This site on the DUF6504 domain-containing protein from Arsenicicoccus poses a mixed chemical problem. Hydrophobic side chains lie among arginines and acidic residues, on strands bordered by loops. A binder has to cover the greasy parts without stranding the polar groups beside them.

The target sequence: MRRCEDTIEVRYELRQEGRPVQFIWRGRLYDVRSVVDHWRERRPWWREVPDTRSITPADLEEEVWRVEAAPGRSGSLGVYDLAVRGSRWQLVRLSD

The starting antibody Fv: VH: QVQLVESGGGLVKPGGSLRLSCAASGFTFSNTVMSWVRQAPGKGLEWVGRIKTKANGATTDYAAPVKGRFTFSRDDSKNTLYLQMSSLKTEDTALYYCTTLLFGESPAEGPGVYWGQGTLVTVSS VL: DIQMTQSPSSLSASVGDRVTITCRASQSIDSYLNWYQQKPGKAPKFLIYAADNLAGGVPSRFRGSGSGTDFTLTISSLQPEDFATYYCQQSKDDVYTFGQGTKVEIK

Modelled complex:
Amino acid sequence: MRRCEDTIEVRYELRQEGRPVQFIWRGRLYDVRSVVDHWRERRPWWREVPDTRSITPADLEEEVWRVEAAPGRSGSLGVYDLAVRGSRWQLVRLSD
Amino acid sequence: QVQLVESGGGLVKPGGSLRLSCAASGFTFSNTVMSWVRQAPGKGLEWVGRIKTKANGATTDYAAPVKGRFTFSRDDSKNTLYLQMSSLKTEDTALYYCTTLLFGESPAEGPGVYWGQGTLVTVSS
Amino acid sequence: DIQMTQSPSSLSASVGDRVTITCRASQSIDSYLNWYQQKPGKAPKFLIYAADNLAGGVPSRFRGSGSGTDFTLTISSLQPEDFATYYCQQSKDDVYTFGQGTKVEIK
Repeated sequence: MRRCEDTIEVRYELRQEGRPVQFIWRGRLYDVRSVVDHWRERRPWWREVPDTRSITPADLEEEVWRVEAAPGRSGSLGVYDLAVRGSRWQLVRLSD
Repeated sequence: QVQLVESGGGLVKPGGSLRLSCAASGFTFSNTVMSWVRQAPGKGLEWVGRIKTKANGATTDYAAPVKGRFTFSRDDSKNTLYLQMSSLKTEDTALYYCTTLLFGESPAEGPGVYWGQGTLVTVSS
Repeated sequence: DIQMTQSPSSLSASVGDRVTITCRASQSIDSYLNWYQQKPGKAPKFLIYAADNLAGGVPSRFRGSGSGTDFTLTISSLQPEDFATYYCQQSKDDVYTFGQGTKVEIK
């Protein structure tokens, strides 16, 4: 899978632990077709270091959803890793 | 009730400058990519460019005819998109729209692309 | 940049006709193609995204098809409100481009 660091807008379902159902990336709507995996990951701290704040373990961890998604019904199915920390979602890896 | 309102258009001489604004409401502006599209009188649609969210560095992509002369910026505290135009040419004469793509009201609905009413820029000697 | 060529540039049709508009890309854009409808004096209306998906609130008489370089918008039974100009737009690369437009007029 190739790397990405784009912040994205994600529609998710609160009742299902925040499971993503759609996202908008590069002006395109993607429908999540399935959740492949869901885990926690430690963020590389050197990319996110605040200049004046202490860092806690929660500051370094993010939740990752590996999903299969496509842009519309006929679009090619790709695999996307959607990371979330607080309310901010990022596309971190993809194979399309 | 998504609303986009463009302003700042007017008459300007070639070589002049003009700043357009797009006031946004009814959605979370700071989370959305914003675009400008223009339409010369009696002509087709022409994509001008886009600006990414501040979280993505507010980086921009411009169409070739405007690159180096137009600059997009955003002020998320005011929910406002800006287009700074310089070195204006007669071929920049157009109605300028701001636009964005948003989720539908439910996952079963398709997305919406929303437009303002446009602001007219006339570049004439 | 990816060039988008629409045909025809204009057509005349009657209410109830089947109308077909084509859009050709200068290189493959997979399915990253949108369609817009525009009436005089109005902002464009989003019709179709990702080649063949209807945007919200669009009547089912509109249908998109195609992938790669060749795309089609079909209106199965033209209604009075469908007389407008139609634009395709690619969203494959960082610089989007529109086709020149196809004007659908009353016969």

Every structure and outcome here is computed, not measured. Numbering runs sequentially along each chain rather than by an antibody scheme. Binder residues carry VH or VL, and the parent is the best design so far.

## Round 1: CDR-H3

Q: Does the VH G112D variant show enhanced affinity over the parent?

A: No, predicted affinity is greatly diminished, and the parent stays. VH G112 has no lasting contact with the target, and the variant cannot be placed reliably, so contacts offer no explanation.

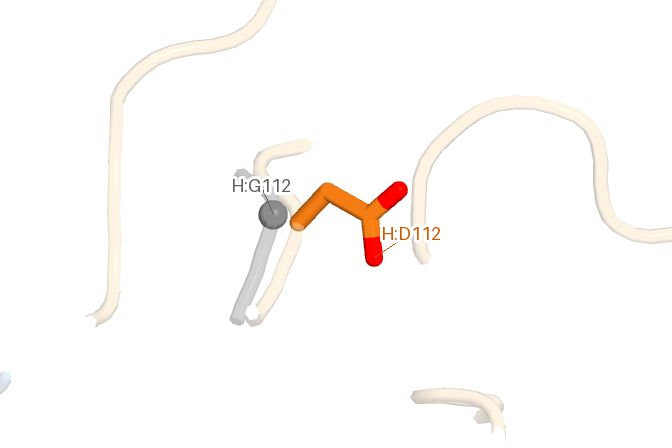
VH G112D, with no target residue near enough to draw; close-ups show old side chains in gray, new ones in orange and target residues in blue. The close-ups each come from a single predicted structure, whose polar contacts are dashed; the text counts only contacts that most of the models share.

## Round 2: CDR-H1

Q: Will VH T32A let the binder engage the target more strongly?

A: No, far less strongly in the model, so the swap is dropped. The threonine only grazes target E9. With alanine, no trustworthy arrangement of the complex emerges, which so faint a contact hardly explains.

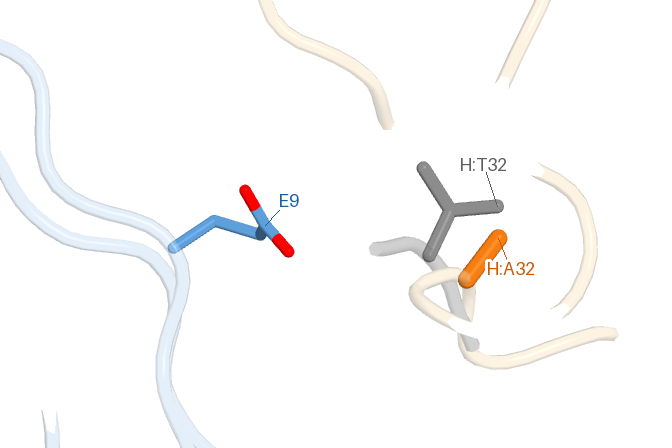
VH T32A beside target E9.

## Round 3: Across both chains

Q: Does VH T32A + VH K52E + VH P107L + VL S31A damage the interface?

A: No, it likely benefits binding, and this becomes the parent. VH E52 now brushes target R26, a plausible neighbour for an acid, and VL A31 skims target P71 and G75. VH L107 stays against target R11 and trades proline's backbone hydrogen bond with target Q22 for one with R11. VH A32 loses touch with target E9.

Elsewhere, VH N31 bonds to target E9 and VH L101 reaches target R28, while VH A55 and VH G104 lose contacts. No single swap can take the credit, but the cost of VH T32A evidently depends on context.

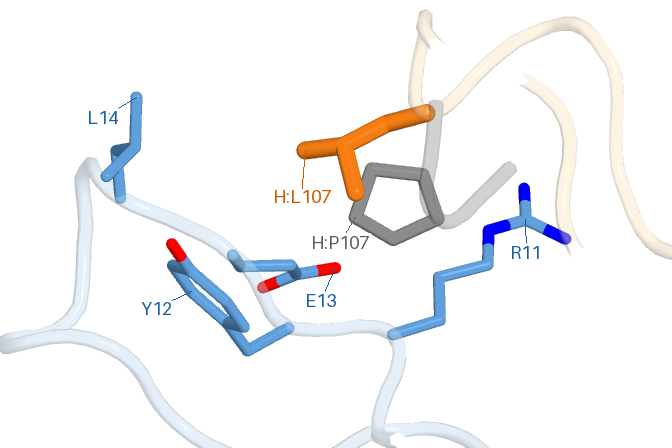
VH P107L near target R11, Y12, E13 and L14, with the old binder laid onto the new pose.

## Round 4: CDR-L1

Q: Does VL D30S strengthen the binder's hold?

A: No, predicted binding gets weaker, and the aspartate stays. It lightly touches target S76, as does the serine, which also skims target G75. However, VL Y32 no longer rests against target Y30, so the aspartate may help position this loop.

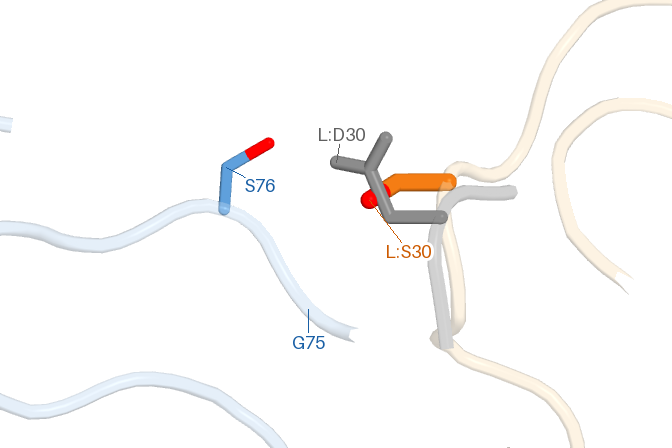
VL D30S beside target G75 and S76.

## Round 5: CDR-L3

Q: Would VL Y96F count as an affinity-maturing change?

A: Yes, it matures predicted affinity and joins the parent. The tyrosine hydrogen-bonds to the backbone of target G27, whereas phenylalanine, lacking the hydroxyl, lies against target R28. Arginine offers an aromatic ring both a hydrocarbon stalk and a flat charged tip, and that contact may be worth more than the lost bond. VL D52 also gains a backbone hydrogen bond to target R73.

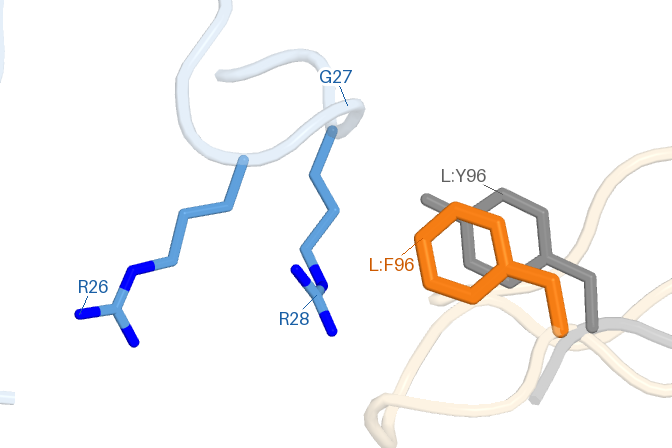
VL Y96F with target R26, G27 and R28.

## Round 6: CDR-H3 and the light chain

Q: Does VH F103Y + VH E109R + VL D52E + VL S91I enhance affinity?

A: No, computed affinity is sharply diminished, and the set is discarded. VH F103 nestles among target E9, V10, R11, Q22, F23, I24 and L29. Tyrosine bonds to the F23 backbone but gives up close packing with V10 and F23.

VH R109 loses the glutamate's backbone bond to target R11 and brings a like charge. The longer VL E52 forfeits hydrogen bonds to target R73 and S74, while VL I91 keeps its backbone bond to target R28 and adds packing. Several of these changes could share the blame.

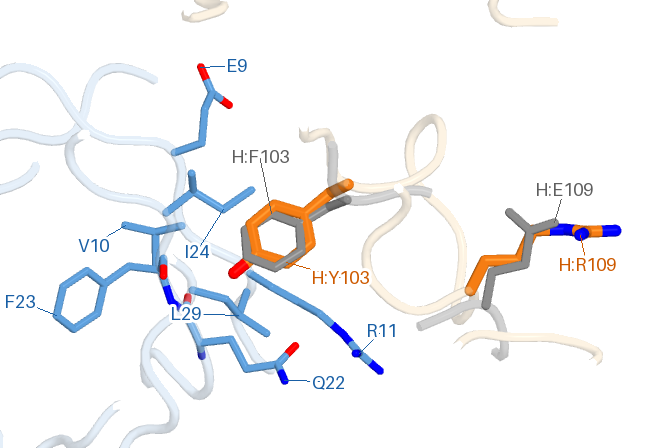
VH F103Y + VH E109R with target E9, V10, R11, Q22, F23, I24 and L29.

## Round 7: CDR-H1

Q: Will VH V33L make the binder engage more strongly?

A: Yes, more strongly by prediction, and the parent takes it on. Valine just reaches target G27, while the longer leucine settles against target R26, plausibly covering its hydrocarbon stalk. VH R50 also gains a hydrogen bond to the R26 backbone.

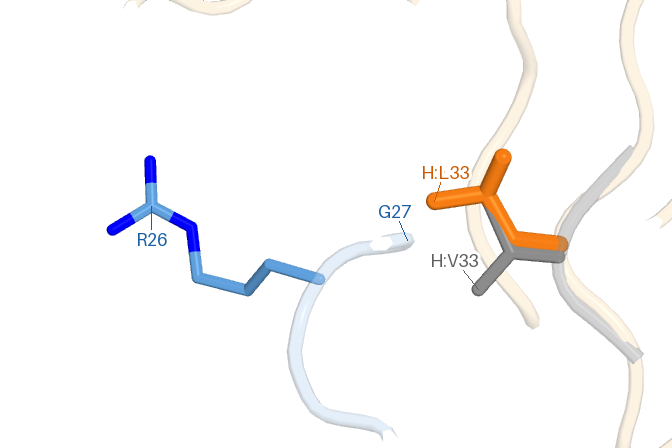
VH V33L beside target R26 and G27.

## Round 8: CDR-H3

Q: Does VH L101F damage the interface?

A: Yes, binding likely suffers, so leucine stays. Both side chains lie against target I24 and R28, and the ring also reaches target G27 and L29. Yet VH N31 loses its packing with target E9. The extra bulk may nudge the binder out of its fit.

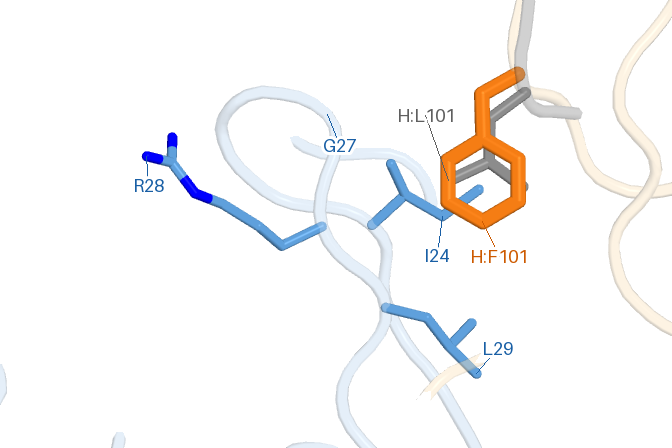
VH L101F among target I24, G27, R28 and L29.

## Round 9: Both CDR3 loops

Q: Does VH L102F + VH L107I + VL S91N + VL D93N strengthen the hold?

A: No, modelled binding stays roughly level, and the parent is unchanged. VH F102 trades a faint touch on target I24 for packing with target E9, while VH I107 loses the backbone bond to target R11. Both VL asparagines keep backbone bonds to target R28, and VL N91 adds a bond to target G27. VH R50 and VL F96 lose contacts, so gains and losses may cancel.

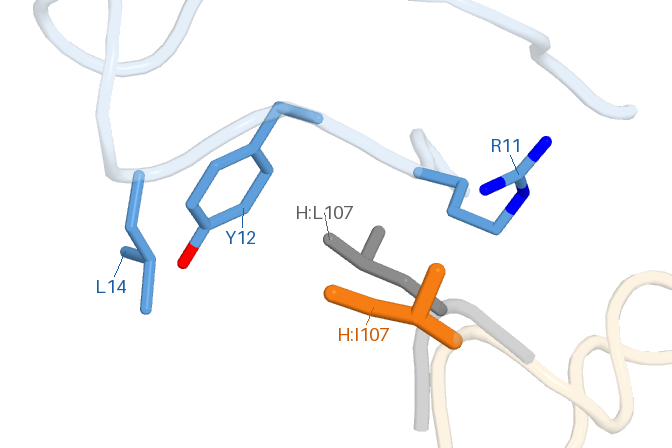
VH L107I near target R11, Y12 and L14.

## Round 10: The light-chain framework

Q: Is VL Y49V affinity-maturing?

A: No, predicted affinity stays flat, and tyrosine is kept. Valine still meets target L29 but cannot make the hydrogen bond to target Q22. VL D52 rearranges its contacts, and VH R50 loses its bond to target R26. A smaller hydrophobe seems sufficient here.

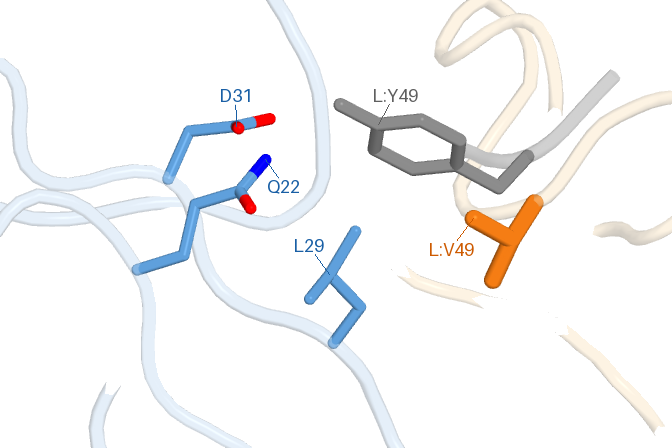
VL Y49V with target Q22, L29 and D31.

## Round 11: Both CDR3 loops

Q: Does VH E105A + VH A108E + VH G112D + VL K92G enhance affinity?

A: No, computed affinity is comparable, and the set is left behind. None of these VH positions holds the target before or after. VL G92 loses the backbone bond to target R28, and the salt bridge from VL D94 to R28 goes too. New contacts from VH L101 and VL F46 to target L29 may compensate. VH G112D, so costly in round 1, is tolerated in this setting.

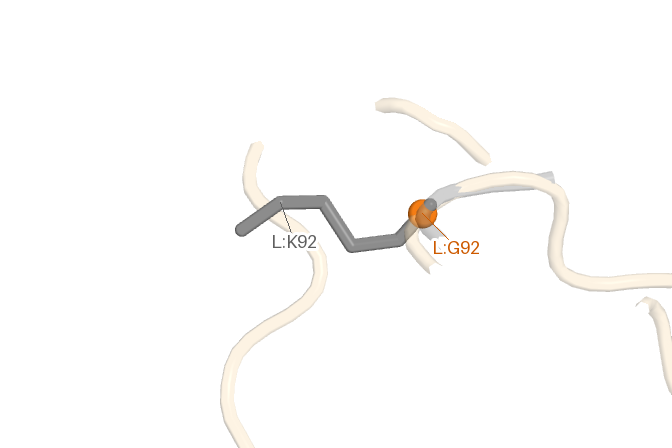
VL K92G, with no target residue near enough to draw.

## Round 12: CDR-H2

Q: Will VH N56I let the binder engage more strongly?

A: No, less strongly in the model, and asparagine stays. Both residues rest against target D6, but only asparagine can hydrogen-bond to the backbone of target T7. This polar edge probably suits an amide better than a hydrocarbon. VH N31 also loses packing with target E9, though VH L101 reaches target L29.

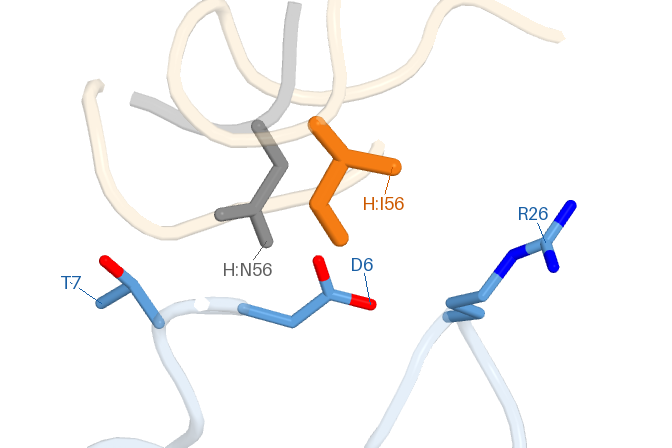
VH N56I with target D6, T7 and R26.

## Round 13: CDR-H3

Q: Does VH L107R damage the interface?

A: No, binding likely holds, though the parent keeps leucine. Arginine preserves the backbone bond to target R11 and stretches to target Y12 and L14. The added contact brings no evident reward, perhaps because this spot is exposed to solvent.

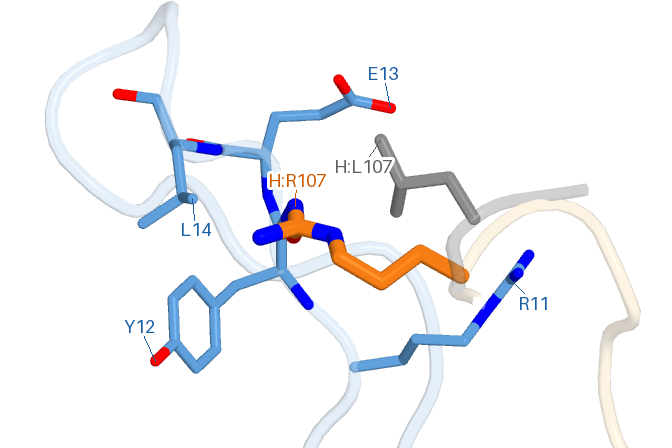
VH L107R near target R11, Y12, E13 and L14.

## Round 14: CDR-H3

Q: Does VH L107P strengthen the hold?

A: No, predicted binding stays about where it was, and the parent stands. Restoring the original proline removes the backbone bond to target R11 and leaves no persistent contact. That bond appears dispensable, which hints that round 3 owed its gain to other swaps.

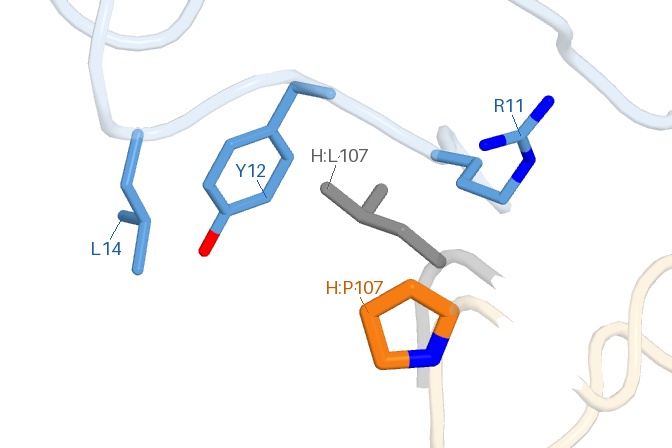
VH L107P near target R11, Y12 and L14.

## Round 15: Across both chains

Q: Would VH E52S + VH L107Y + VL A50I + VL N53I mature affinity?

A: No, it severely erodes predicted affinity and is dropped. VH Y107 keeps the bond to target R11 and adds one to target E13, while VH S52 loses touch with target R26. VL I50 spreads from target P71 onto L29 and G72, VL I53 loses asparagine's hydrogen bond to target D31, and VL Y32 lets go of target Y30. Crowding by the branched isoleucines is plausible, but no swap is isolated.

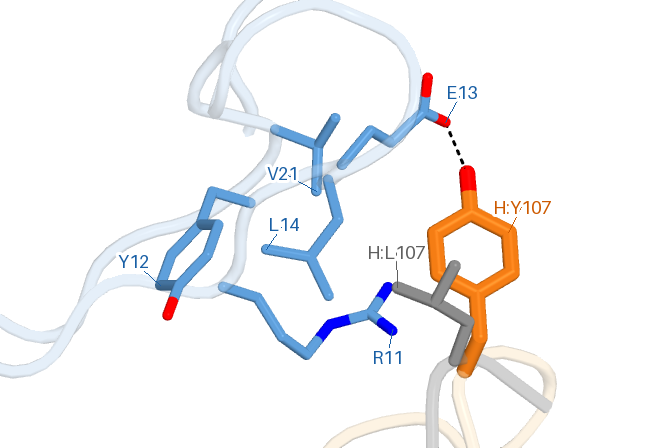
VH L107Y with target R11, Y12, E13, L14 and V21.

## Round 16: CDR-L2

Q: Does the VL A50P variant show enhanced affinity?

A: No, modelled affinity is comparable, so alanine remains. Proline keeps the contact with target P71 and adds a bond between its backbone and that of target G72, while VL D52 gains one to the target R73 backbone. Either compact residue seems to fit.

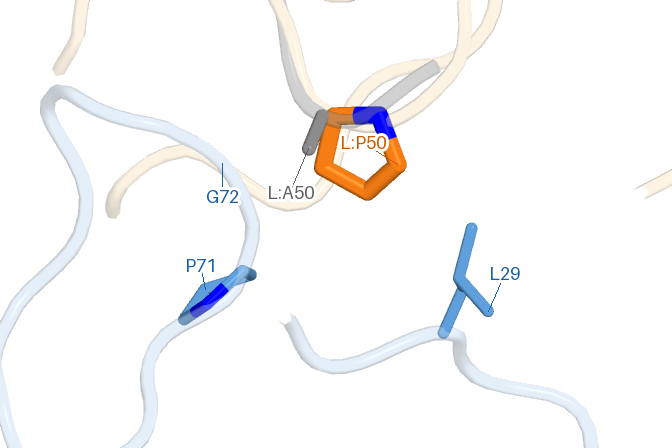
VL A50P with target L29, P71 and G72.

## Round 17: CDR-H3

Q: Will VH L107M let the binder engage more strongly?

A: No, about as strongly by prediction, and leucine stays. Methionine retains the backbone bond to target R11 and lies along R11 and Y12. As with arginine, extra contact here seems to count for little.

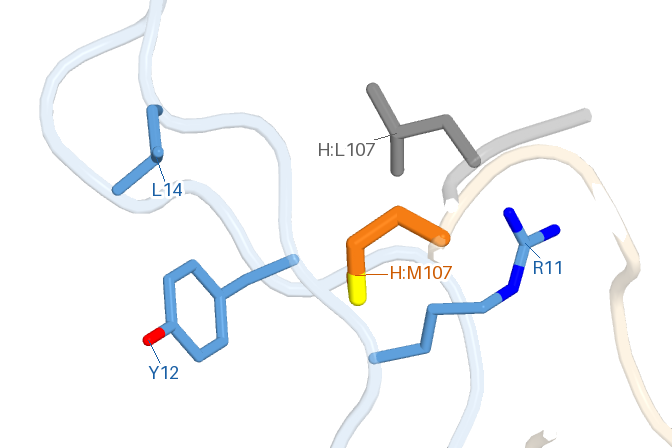
VH L107M near target R11, Y12 and L14.

## Round 18: CDR-L3

Q: Does VL D94E damage the interface?

A: No, binding likely holds, and the parent keeps aspartate. Either acid forms a salt bridge with target R28, whose flexible side chain can probably accommodate the difference in length.

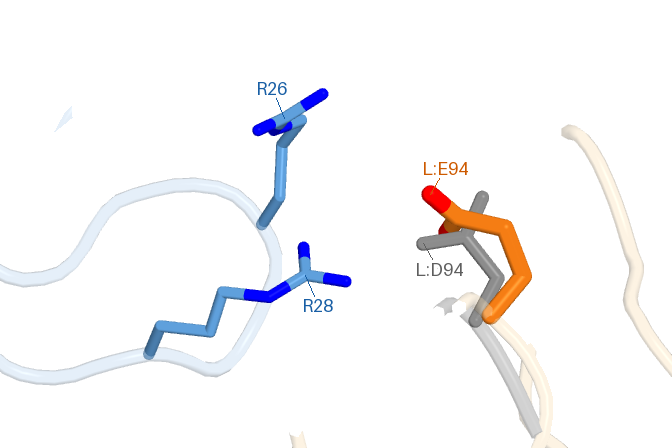
VL D94E with target R26 and R28.

## What this target wants

The best design is the parent from round 7, carrying VH T32A + VH V33L + VH K52E + VH P107L + VL S31A + VL Y96F. It is predicted to bind far better than the start, with a confidently modelled interface.

Its sequence: VH: QVQLVESGGGLVKPGGSLRLSCAASGFTFSNALMSWVRQAPGKGLEWVGRIETKANGATTDYAAPVKGRFTFSRDDSKNTLYLQMSSLKTEDTALYYCTTLLFGESLAEGPGVYWGQGTLVTVSS VL: DIQMTQSPSSLSASVGDRVTITCRASQSIDAYLNWYQQKPGKAPKFLIYAADNLAGGVPSRFRGSGSGTDFTLTISSLQPEDFATYYCQQSKDDVFTFGQGTKVEIK

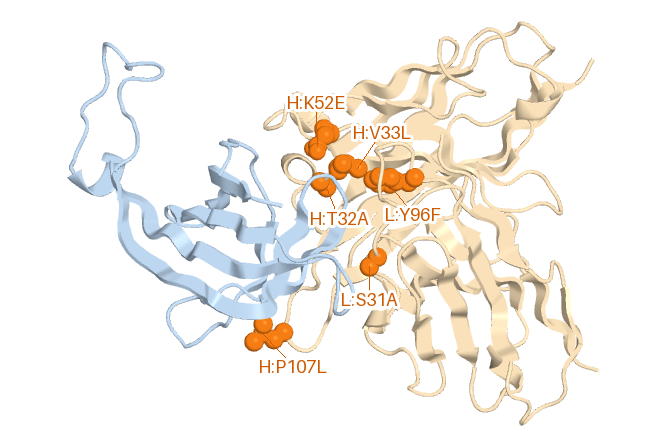
The final complex, with the target pale blue, the binder pale orange and side chains that differ from the start as orange spheres.

The predictions favor nonpolar cover for the target's arginines: leucine at VH 33 against R26, and phenylalanine at VL 96 against R28. Target R28 also takes backbone bonds from VL S91, K92 and D93, and a salt bridge from either acid at VL 94. VH F103, never swapped alone, covers the strands around target I24 and L29, with leucine preferred to phenylalanine at VH 101.

At the edges, the models favor polar partners: asparagine at VH 56 for the target T7 backbone, and aspartate at VL 30, which bonds to target S76 in the final model. VL 50 accepts alanine or proline, VL 49 accepts tyrosine or valine, and VH 107 tolerates varied side chains without gain.

The predictions argue against extra bulk at VH 101 and a hydrocarbon at VH 56. They also urge caution over disturbing VL D52 and VL N53, whose hydrogen bonds vanish in the multiple swaps that fare worst. Added contacts alone do not reliably raise predicted affinity, and a swap's cost can change with the design around it.